# Notebook: a 77-residue minibinder against a Bacillales SecA-annotated protein

The target was annotated as the protein export protein SecA, an ATPase and RNA helicase, from Bacillales; the chain modelled may be only one domain of it. The binder was a small protein of 77 residues.

Target: MITIEELRTEEEVVQIFPLMKDLRPYLDEARFREIWRTMQPDGYRIYAMYDDGELVAFTGIQIRMNMYYFRHVFVHELVTSAGRRSKGYGEKLLTFVHEWGRENDCVTVALKSALTRDAAHRFYEEKMGYDCFCYSFKKELVE

Starting design: QQVNLDDDGYYYLHILYKDKDGKPVEIQVRLRVEADDPDNVDIRYLRNLLRNNEYYRTEDGIYIYRDGELSFRIEKE

Structure prediction before any mutation:
């Protein structure tokens, strides 16, 4: 059975850190905990997906408002276990996020994906119906 | 007694749909409800499902229909 549950406490949230590190290998657990503590009061939520009790995926999401997406769900992370990608966990988890966002009055769902992640881009565009809407630019401000 | 959303606690929301190949999919979402907090996104989600869809209550839960098909079910843990 596929089960989704929000992780609400720091001790719960740390359980997904191994999967978070797959997406963000530059993090260690201490930095993850610190950043989570900063983001949580602003509405960052982590939903974990289990298949027969085994952690198989998670998403980190947040409702935001801006002048071009309006009220929207921003998907900070969508991570599936490497050995389990053929089981449709990403699709199932994102289906929940879309429904959750709709029923929370969001009119858009948005995310960013690194330029090198071709399989993820095909998944979003071809399977989940996302548009490649704009480029994301960043500049490092510290040396 | 029939399930309602007035009590704090954990509820299961079952999302029922067919994937692109027509295969039935069921996802169970465990939601913590704080019924007196109007800004709680989980209770808002559940209440808006009821407001926006046809539903009826039973002893086993709330059955929610979209376009004539059973699409969601809510039960108390």
């Amino acid at each position: 059975m596929i089960t989704i549950e929000e992780l609400r406490t720091e001790e719960e949230v740390v359980q997904i850190f191994p999967l978070m590190k797959d997406l963000r290998p530059y993090l260690d657990e201490a930095r993850f905990r610190e950043i989570w503590r900063t983001m949580q009061p602003d509405g960052y939520r982590i939903y974990a997906m289990y298949d027969d009790g085994e952690l198989v995926a998670f998403t980190g999401i947040q409702i935001r408002m801006n002048m071009y997406y309006f009220r929207h769900v921003f998907v900070h992370e969508l991570v599936t276990s490497a050995g389990r990608r053929s089981k449709g966990y990403g699709e199932k988890l994102l289906t929940f996020v879309h429904e959750w966002g709709r029923e929370n009055d969001c009119v858009t769902v948005a995310l960013k994906s690194a330029l090198t992640r071709d399989a993820a881009h095909r998944f979003y565009e071809e399977k989940m119906g996302y548009d490649c809407f704009c480029y994301s630019f960043k500049k490092e401000l510290v040396e | 007694q029939q399930v309602n959303l007035d009590d704090d606690g954990y509820y299961y929301l079952h999302i029922l749909y067919k994937d692109k190949d027509g295969k039935p999919v069921e996802i169970q979402v465990r939601l913590r409800v704080e019924a007196d907090d109007p800004d709680n996104v989980d209770i808002r989600y559940l209440r808006n499902l009821l407001r926006n869809n046809e539903y009826y209550r039973t002893e086993d839960g709330i059955y929610i229909y979209r376009d004539g098909e059973l699409s969601f079910r809510i039960e108390k843990e």

Every structure and every outcome below was computed, and none was measured at the bench.

The site on the target combined three kinds of surface. One was an exposed strand near the start of the chain, Ile2 to Glu6. Another was a helical stretch from Glu91 to Asn104, with the aromatic residues Phe96 and Trp100 among the acidic Glu91, Glu99 and Glu103. The third was a basic patch that included Arg8, Arg45 and Arg71. In the starting model, the binder's strand 2 paired with the target's strand through backbone hydrogen bonds, while its helix 1 lay against Trp100, Glu103 and Asn104.

## Round 1: Phe72→Lys

Phe72, on the binder's strand 5, made only glancing contact with the target's Glu99. The substitution put a long, positively charged side chain in place of an aromatic one.

The Phe72→Lys variant was predicted to be far less able to bind the target, so the starting design remained the incumbent. The modelled complex was too uncertain for new contacts to be read from it. Lysine's charge should in principle have suited Glu99, so the contacts left the result unexplained.

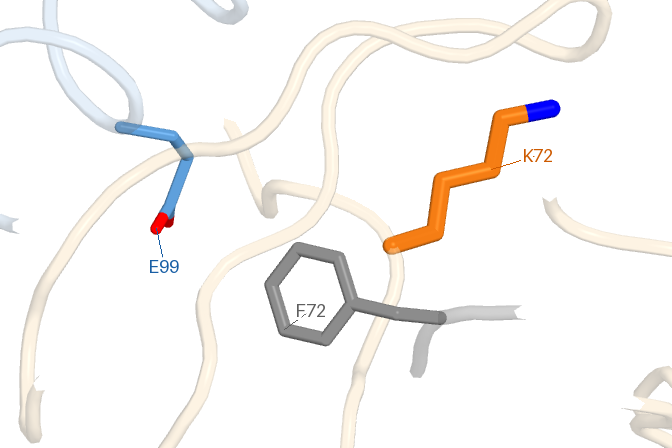
Close-up of Phe72→Lys, with the variant laid onto the earlier design's pose: old side chain gray, new one orange, target residue Glu99 blue. Only one of the repeated predictions is pictured each time, with dashes for its possible hydrogen bonds; the text counts only contacts that most of the models share.

## Round 2: Val41→Ser

Val41, at the start of the binder's helix 1, packed against the target's Arg45, Trp100 and Asn104, and its backbone hydrogen-bonded to Asn104. Serine is smaller and polar.

Upon Val41→Ser, the complex was predicted to form more readily, and the variant became the incumbent. Yet Ser41 held no steady contact with the target, and the neighbouring Arg44 lost its salt bridge to Asp105. Nothing in the contacts accounted for the gain.

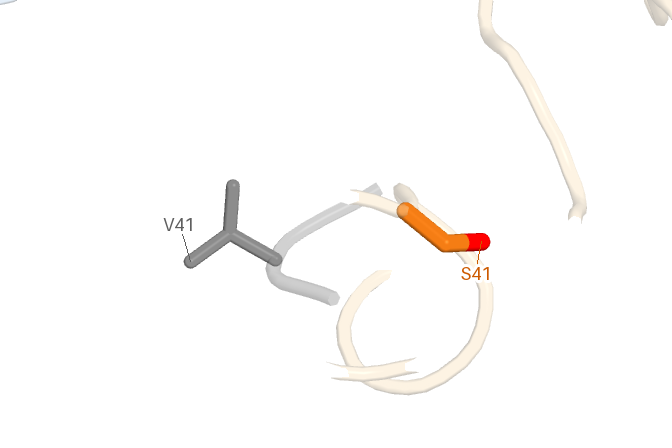
Close-up of Val41→Ser, with the old binder laid onto the new pose; no target residue is close enough to be drawn.

## Round 3: Gln28→Thr

Gln28, on strand 2, packed on the target's Met1, hydrogen-bonded to Thr3, and paired backbone to backbone with Ile2 and Ile4. Threonine is shorter and branched.

With Gln28→Thr in place, the target was predicted to be engaged less well than by the incumbent, which was kept. Thr28 packed on Thr3 and kept the backbone pairing with Ile4, but not with Ile2. The shorter side chain probably could not replace glutamine's contacts with Met1 and Thr3.

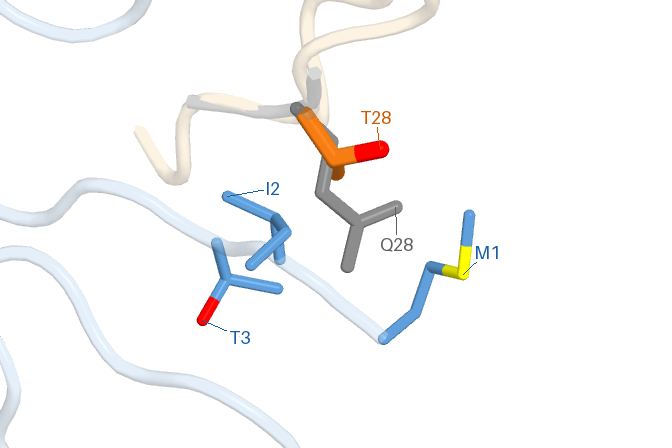
Close-up of Gln28→Thr, with target residues Met1, Ile2 and Thr3.

## Round 4: Tyr17→Gly + Asn53→Glu

Tyr17, on strand 1, hydrogen-bonded to the target's Glu91 and packed on Glu91 and Thr95. Asn53, in a loop, just grazed Glu103. The two substitutions came together, one removing a side chain and the other adding a negative charge.

It was the double variant whose binding was assessed here, and that binding was predicted to be far weaker than the incumbent's. The incumbent stood. Gly17 touched nothing steadily, and Glu53 sat near Glu103, a like charge. Either change could plausibly have hurt, and the pair could not separate them.

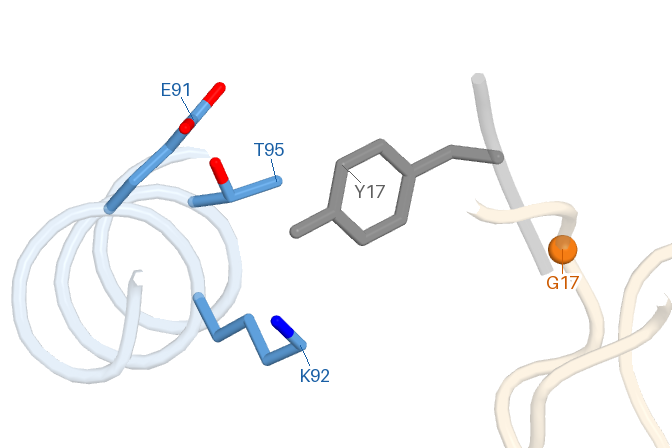
Close-up of Tyr17→Gly, with target residues Glu91, Lys92 and Thr95.

## Round 5: Arg66→Tyr

Arg66, on strand 4, formed salt bridges with the target's Glu99 and Glu103, but also lay near the like-charged Arg102. Tyrosine kept some bulk and gave up the charge.

The Arg66→Tyr variant was predicted to be about as able to bind the target, and the incumbent was retained. Tyr66 made no steady contact. Perhaps the lost attraction to the glutamates was offset by relief from Arg102.

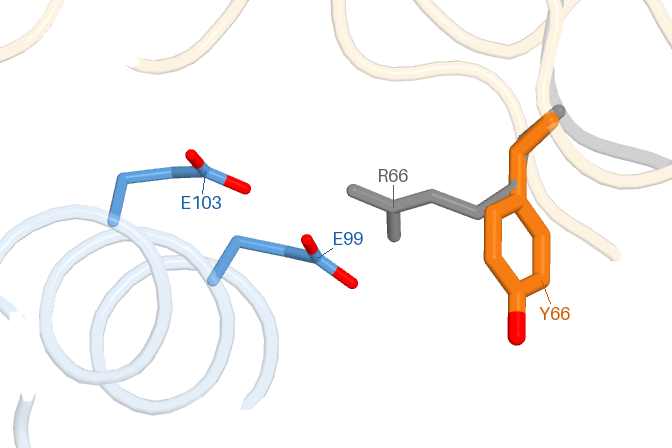
Close-up of Arg66→Tyr, with target residues Glu99 and Glu103.

## Round 6: Arg30→Lys

Arg30, on strand 2, paired through its backbone with the target's Ile4, while its side chain packed on Glu5 and formed a salt bridge with it. Lysine preserved the positive charge.

Upon Arg30→Lys, the complex was predicted to form about as readily, and the incumbent did not change. Lys30 kept the backbone pairing and the packing on Glu5, though not the close salt bridge. Its retained charge near Glu5 may have been enough.

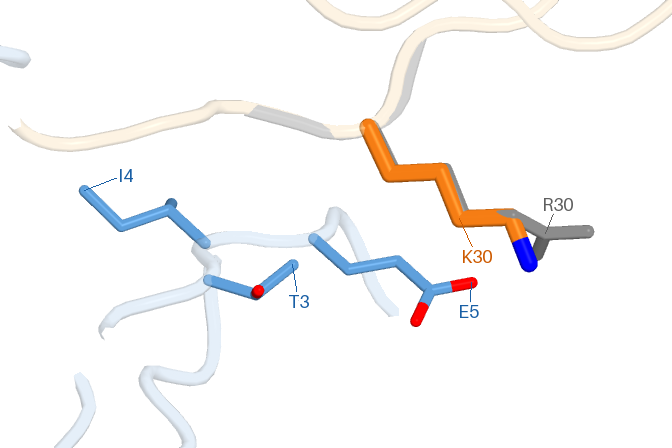
Close-up of Arg30→Lys, with target residues Thr3, Ile4 and Glu5.

## Round 7: Ser41→Pro

Position 41 came up again. In the incumbent, Ser41 had no steady contact with the target. Proline brought a compact, nonpolar ring.

With Ser41→Pro in place, the target was predicted to be engaged better than by the incumbent, and the variant took over that role. Pro41 packed on the target's Arg45, Ile63 and Trp100, and its backbone hydrogen-bonded to Asn104. Next to it, Asp42 gained hydrogen bonds to Tyr47 and Trp100 but lost its salt bridge with Arg8. The nonpolar packing probably helped, though valine had made similar contacts and ranked below serine, so packing alone was not the whole story.

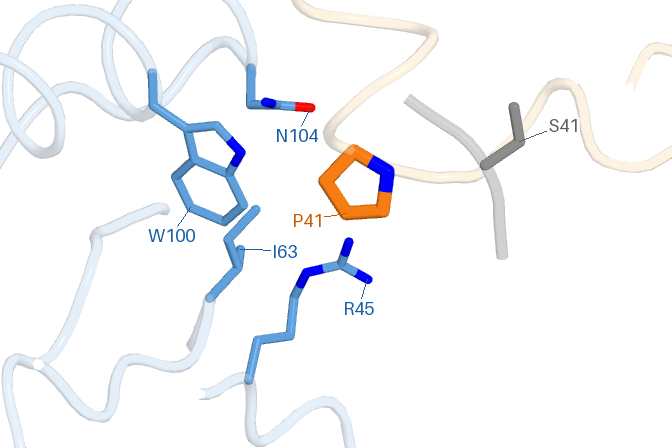
Close-up of Ser41→Pro, with the old binder laid onto the new pose and target residues Arg45, Ile63, Trp100 and Asn104.

## Round 8: Val29→Ile

Val29, on strand 2, packed on the target's Ile4 and Phe96. Isoleucine is slightly larger and equally nonpolar.

It was the Val29→Ile variant whose binding was assessed here, and that binding was predicted to be roughly on par with the incumbent's, which was kept. Ile29 packed on the same two residues, as might be expected from such similar side chains.

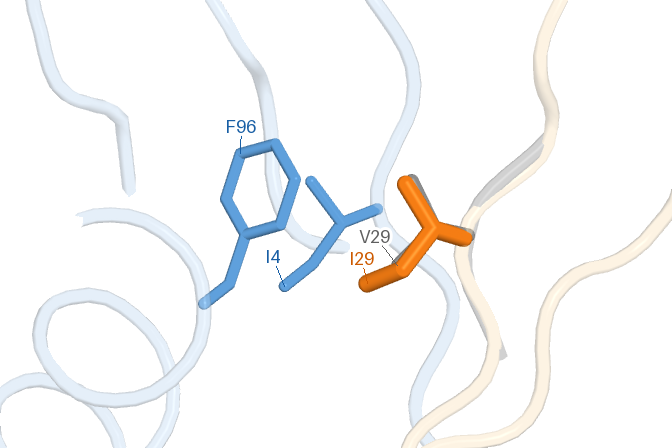
Close-up of Val29→Ile, with target residues Ile4 and Phe96.

## Round 9: Ile27→Val

Ile27, also on strand 2, packed on the target's Ile4 and Lys92. Valine trimmed it slightly.

The Ile27→Val variant was predicted to be about as able to bind the target, and the incumbent stayed. Val27 packed on Ile2 as well as Ile4 and Lys92. A small nonpolar side chain of either size seemed to suit this spot.

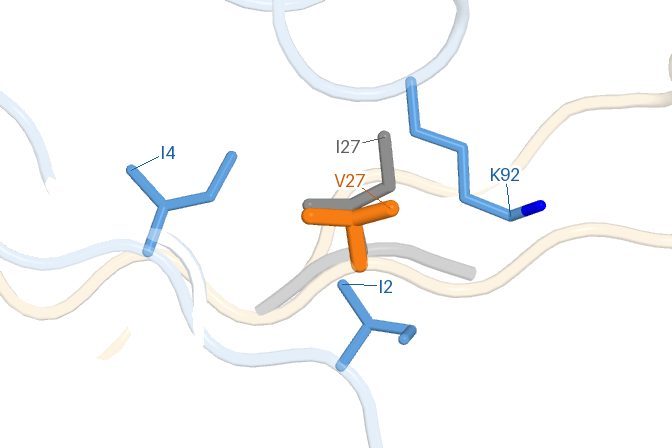
Close-up of Ile27→Val, with target residues Ile2, Ile4 and Lys92.

## Round 10: Asn40→Gln

Asn40, in the loop before helix 1, hydrogen-bonded to the target's Arg45. Glutamine carries the same amide group on a longer side chain.

Upon Asn40→Gln, the complex was predicted to form less readily, so the substitution was dropped. Gln40 only brushed Arg8 and Arg45, without the hydrogen bond. With the chemistry unchanged, the extra length was the likely fault.

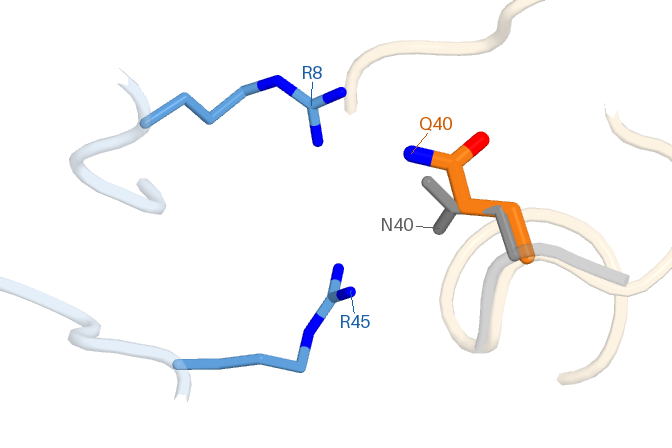
Close-up of Asn40→Gln, with target residues Arg8 and Arg45.

## Round 11: Tyr17→His

Tyr17 was still in the incumbent, hydrogen-bonded to the target's Glu91 and packed on Glu91 and Thr95. Histidine offered a smaller, more polar ring.

With Tyr17→His in place, the target was predicted to be engaged less well than by the incumbent, which held. His17 made no steady contact, and nearby Ile15 and Val25 lost their packing on Phe96 and Lys92. The smaller ring probably could not fill tyrosine's place.

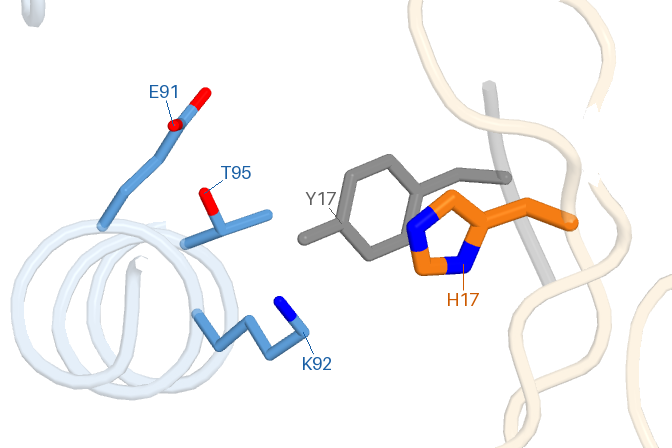
Close-up of Tyr17→His, with target residues Glu91, Lys92 and Thr95.

## Round 12: Glu26→Asp + Tyr45→Arg

The binder's Glu26, on strand 2, merely skimmed the target's Ile2. Its Tyr45, on helix 1, packed on Phe96, Glu99, Trp100 and Glu103. The pair shortened one acid and replaced an aromatic ring with a positive charge.

It was this double variant whose binding was assessed, and that binding was predicted to be far weaker than the incumbent's, which remained in place. Asp26 still skimmed Ile2. The binder's new Arg45 kept Trp100 and Glu103 but not Phe96 or Glu99, and Pro41 lost its contacts with Trp100 and Asn104. Losing the aromatic ring was the likelier cause, though the pair was never split.

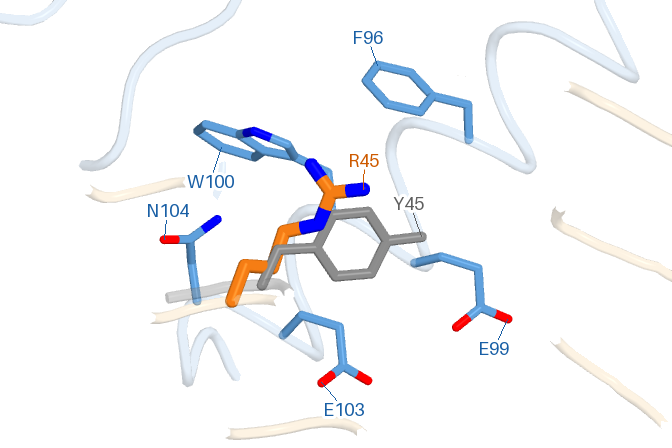
Close-up of Tyr45→Arg, with target residues Phe96, Glu99, Trp100, Glu103 and Asn104.

## Round 13: Ile27→Leu + Leu49→Arg

Ile27 packed on the target's Ile4 and Lys92, and Leu49, on helix 1, packed on Glu103. One substitution reshaped a nonpolar side chain; the other introduced a positive charge beside acidic residues.

The double variant was predicted to be less able to bind the target, and the incumbent carried on. Leu27 packed on Ile2 and Lys92. Arg49 formed salt bridges with Glu99 and Glu103, but Arg66 lost its own with Glu99. The new charge pairs may partly have replaced an old one; the blame could not be divided.

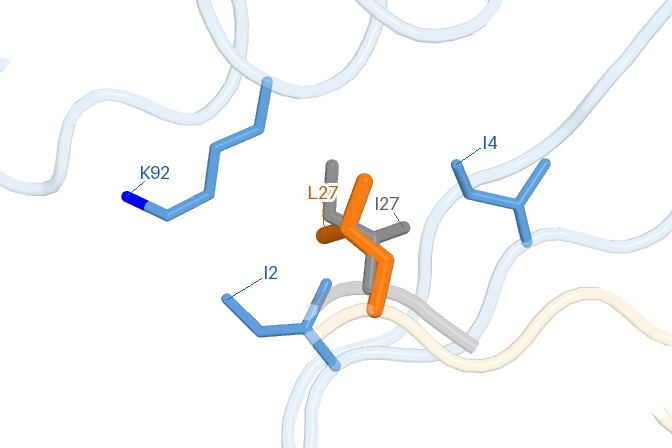
Close-up of Ile27→Leu, with target residues Ile2, Ile4 and Lys92.

## Round 14: Asp42→Leu

Asp42, on helix 1, formed a salt bridge with the target's Arg45, hydrogen-bonded to Tyr47 and Trp100, and packed on Tyr47, despite lying near the like-charged Glu6. Leucine is nonpolar.

Upon Asp42→Leu, the complex was predicted to form far less readily, and the incumbent was left as it was. Leu42 packed on Tyr47 and Phe96, but its side chain could neither pair with Arg45's charge nor hydrogen-bond, which probably explained the loss.

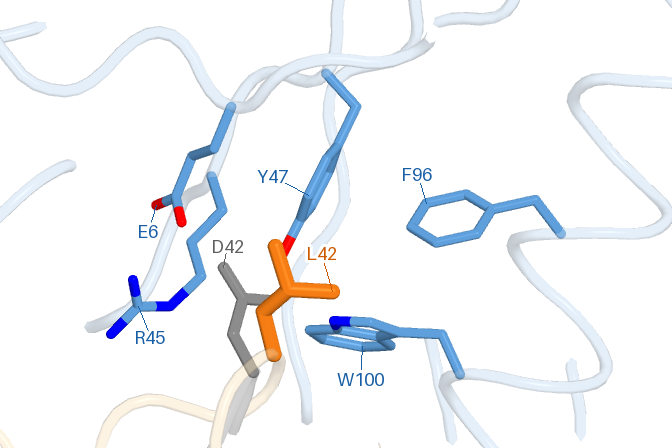
Close-up of Asp42→Leu, with target residues Glu6, Arg45, Tyr47, Phe96 and Trp100.

## Round 15: Pro41→Met

Pro41 packed on the target's Arg45, Ile63 and Trp100, with its backbone hydrogen-bonded to Asn104. Methionine is nonpolar too, but longer and more flexible.

With Pro41→Met in place, the target was predicted to be engaged less well than by the incumbent, so proline stayed. Met41 kept Arg45 and Trp100 but lost Ile63 and the backbone hydrogen bond, while Asp42 lost its hydrogen bonds to Tyr47 and Trp100. Methionine's flexibility may have made it a poorer fit.

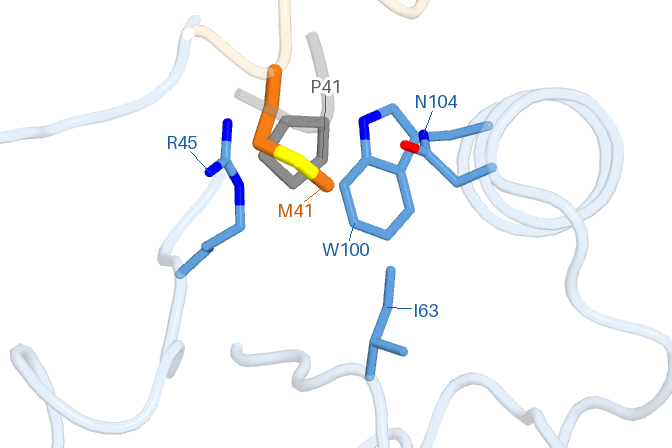
Close-up of Pro41→Met, with target residues Arg45, Ile63, Trp100 and Asn104.

## Round 16: Asn40→Asp + Pro41→Thr

Asn40 hydrogen-bonded to the target's Arg45, beside Pro41 with its packing and its backbone bond to Asn104. The pair brought in a negative charge and a small polar side chain.

It was the double variant whose binding was assessed here, and that binding was predicted to be far weaker than the incumbent's, which was retained. Asp40 made no steady contact, even with basic residues nearby. Thr41 hydrogen-bonded to Arg45 and packed on Trp100 and Asn104, but no longer on Ile63. The two effects could not be told apart.

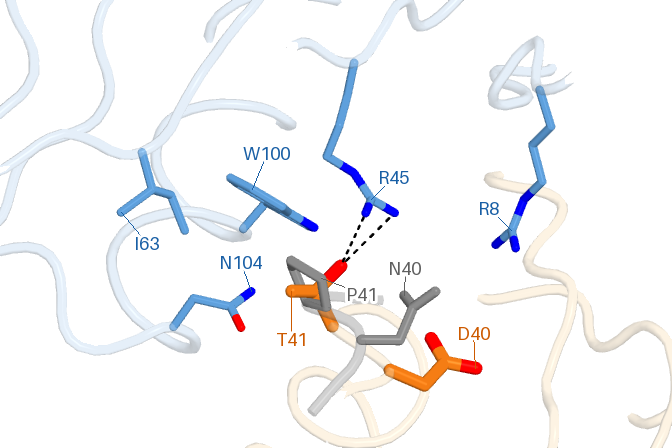
Close-up of Asn40→Asp + Pro41→Thr, with target residues Arg8, Arg45, Ile63, Trp100 and Asn104.

## Round 17: Glu34→Asp

Glu34, in a loop, formed a salt bridge with the target's Arg8. Aspartate has the same charge on a shorter side chain.

The Glu34→Asp variant was predicted to be about as able to bind the target, and the incumbent was unchanged. Asp34 lost steady contact, while the binder's Arg32 packed on Arg8. The original salt bridge apparently contributed little.

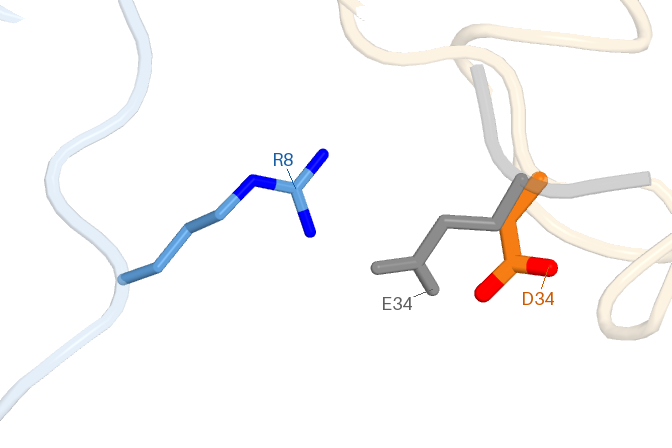
Close-up of Glu34→Asp, with target residue Arg8.

## Round 18: Gln28→Leu + Pro41→Phe

In the incumbent, Gln28 paired through its backbone with the target's Ile2 and Ile4, and Pro41 packed on Arg45, Ile63 and Trp100. Both substitutions introduced larger nonpolar surfaces.

Upon the double substitution, the complex was predicted to form far less readily, and it was set aside. Leu28 kept the backbone pairing and packed on Met1. Phe41 kept all of proline's contacts and added packing on Asn104. The contacts therefore did not explain the drop, nor did they show which change mattered.

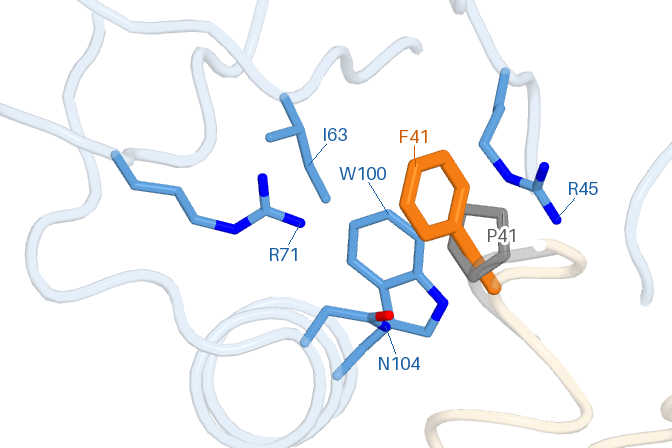
Close-up of Pro41→Phe, with target residues Arg45, Ile63, Arg71, Trp100 and Asn104.

## Round 19: Ile15→Gln + Lys20→Ser

Ile15, on strand 1, packed on the target's Phe96. Lys20, in the following loop, packed on Lys127 and hydrogen-bonded to the backbone of Glu126 and Lys127. Both replacements were polar and uncharged.

With both substitutions in place, the target was predicted to be engaged better than by the incumbent, and the pair was carried forward. Gln15 only brushed Thr95, Phe96 and Glu99. Ser20 hydrogen-bonded to Glu91 through both its side chain and its backbone, and Phe72 now packed on Glu99. Removing a positive charge beside Lys127 may have helped, but the two changes were not tested apart.

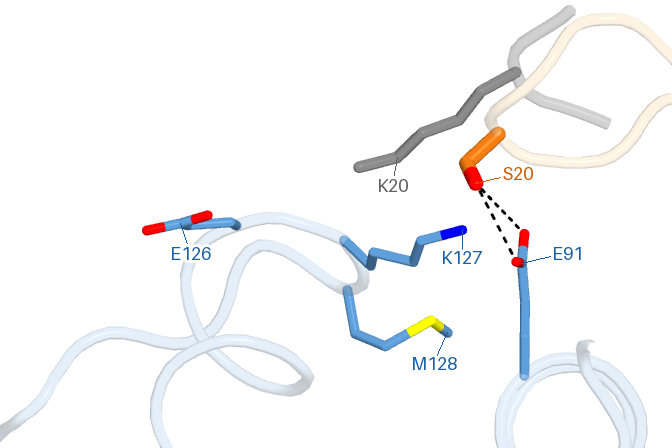
Close-up of Lys20→Ser, with target residues Glu91, Glu126, Lys127 and Met128.

## The overall best

The last incumbent was the best design overall. It differed from the start by Ile15→Gln, Lys20→Ser and Val41→Pro, and its binding was predicted to be far stronger than the starting design's.

Final design: QQVNLDDDGYYYLHQLYKDSDGKPVEIQVRLRVEADDPDNPDIRYLRNLLRNNEYYRTEDGIYIYRDGELSFRIEKE

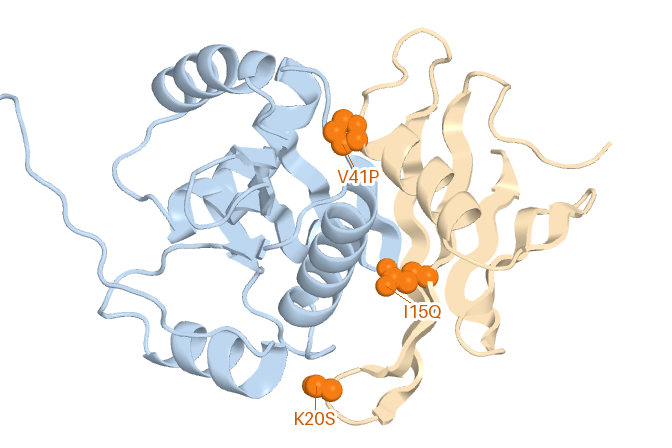
The whole final complex, target pale blue and binder pale orange, with the side chains that differ from the start as orange spheres.

## What this target wants from a binder

The predictions favored a strand paired with the target's Ile2 and Ile4, plus a helix set against Trp100 and Glu103. On the strand, position 28 favored glutamine: threonine alone was worse, and leucine fell far behind, though only alongside another change. Positions 27 and 29 accepted closely related nonpolar side chains, and position 30 accepted either arginine or lysine.

Around the start of the helix, the demands were stricter. Position 40 favored asparagine over the longer glutamine. Position 41 favored proline over serine, and serine over valine; methionine also fell short of proline, while threonine and phenylalanine failed only in pairs. Position 42 favored an acid that could meet the target's Arg45, and leucine there was predicted to be very costly.

Aromatic side chains appeared valuable at 17 and 72, where histidine and lysine respectively did worse, and probably at 45, where arginine was tried only in a pair. Polar residues at 15 and 20 were favored together, with their shares unknown.

The things to avoid were burying the acidic spot at 42 under a nonpolar side chain, lengthening position 40, and trading Tyr17 for something smaller. Salt bridges at the rim, from positions 34 and 66, looked dispensable. Adding contacts was no guarantee either: serine at 41 gained while losing them, and the variant with phenylalanine there fell far back despite keeping them all.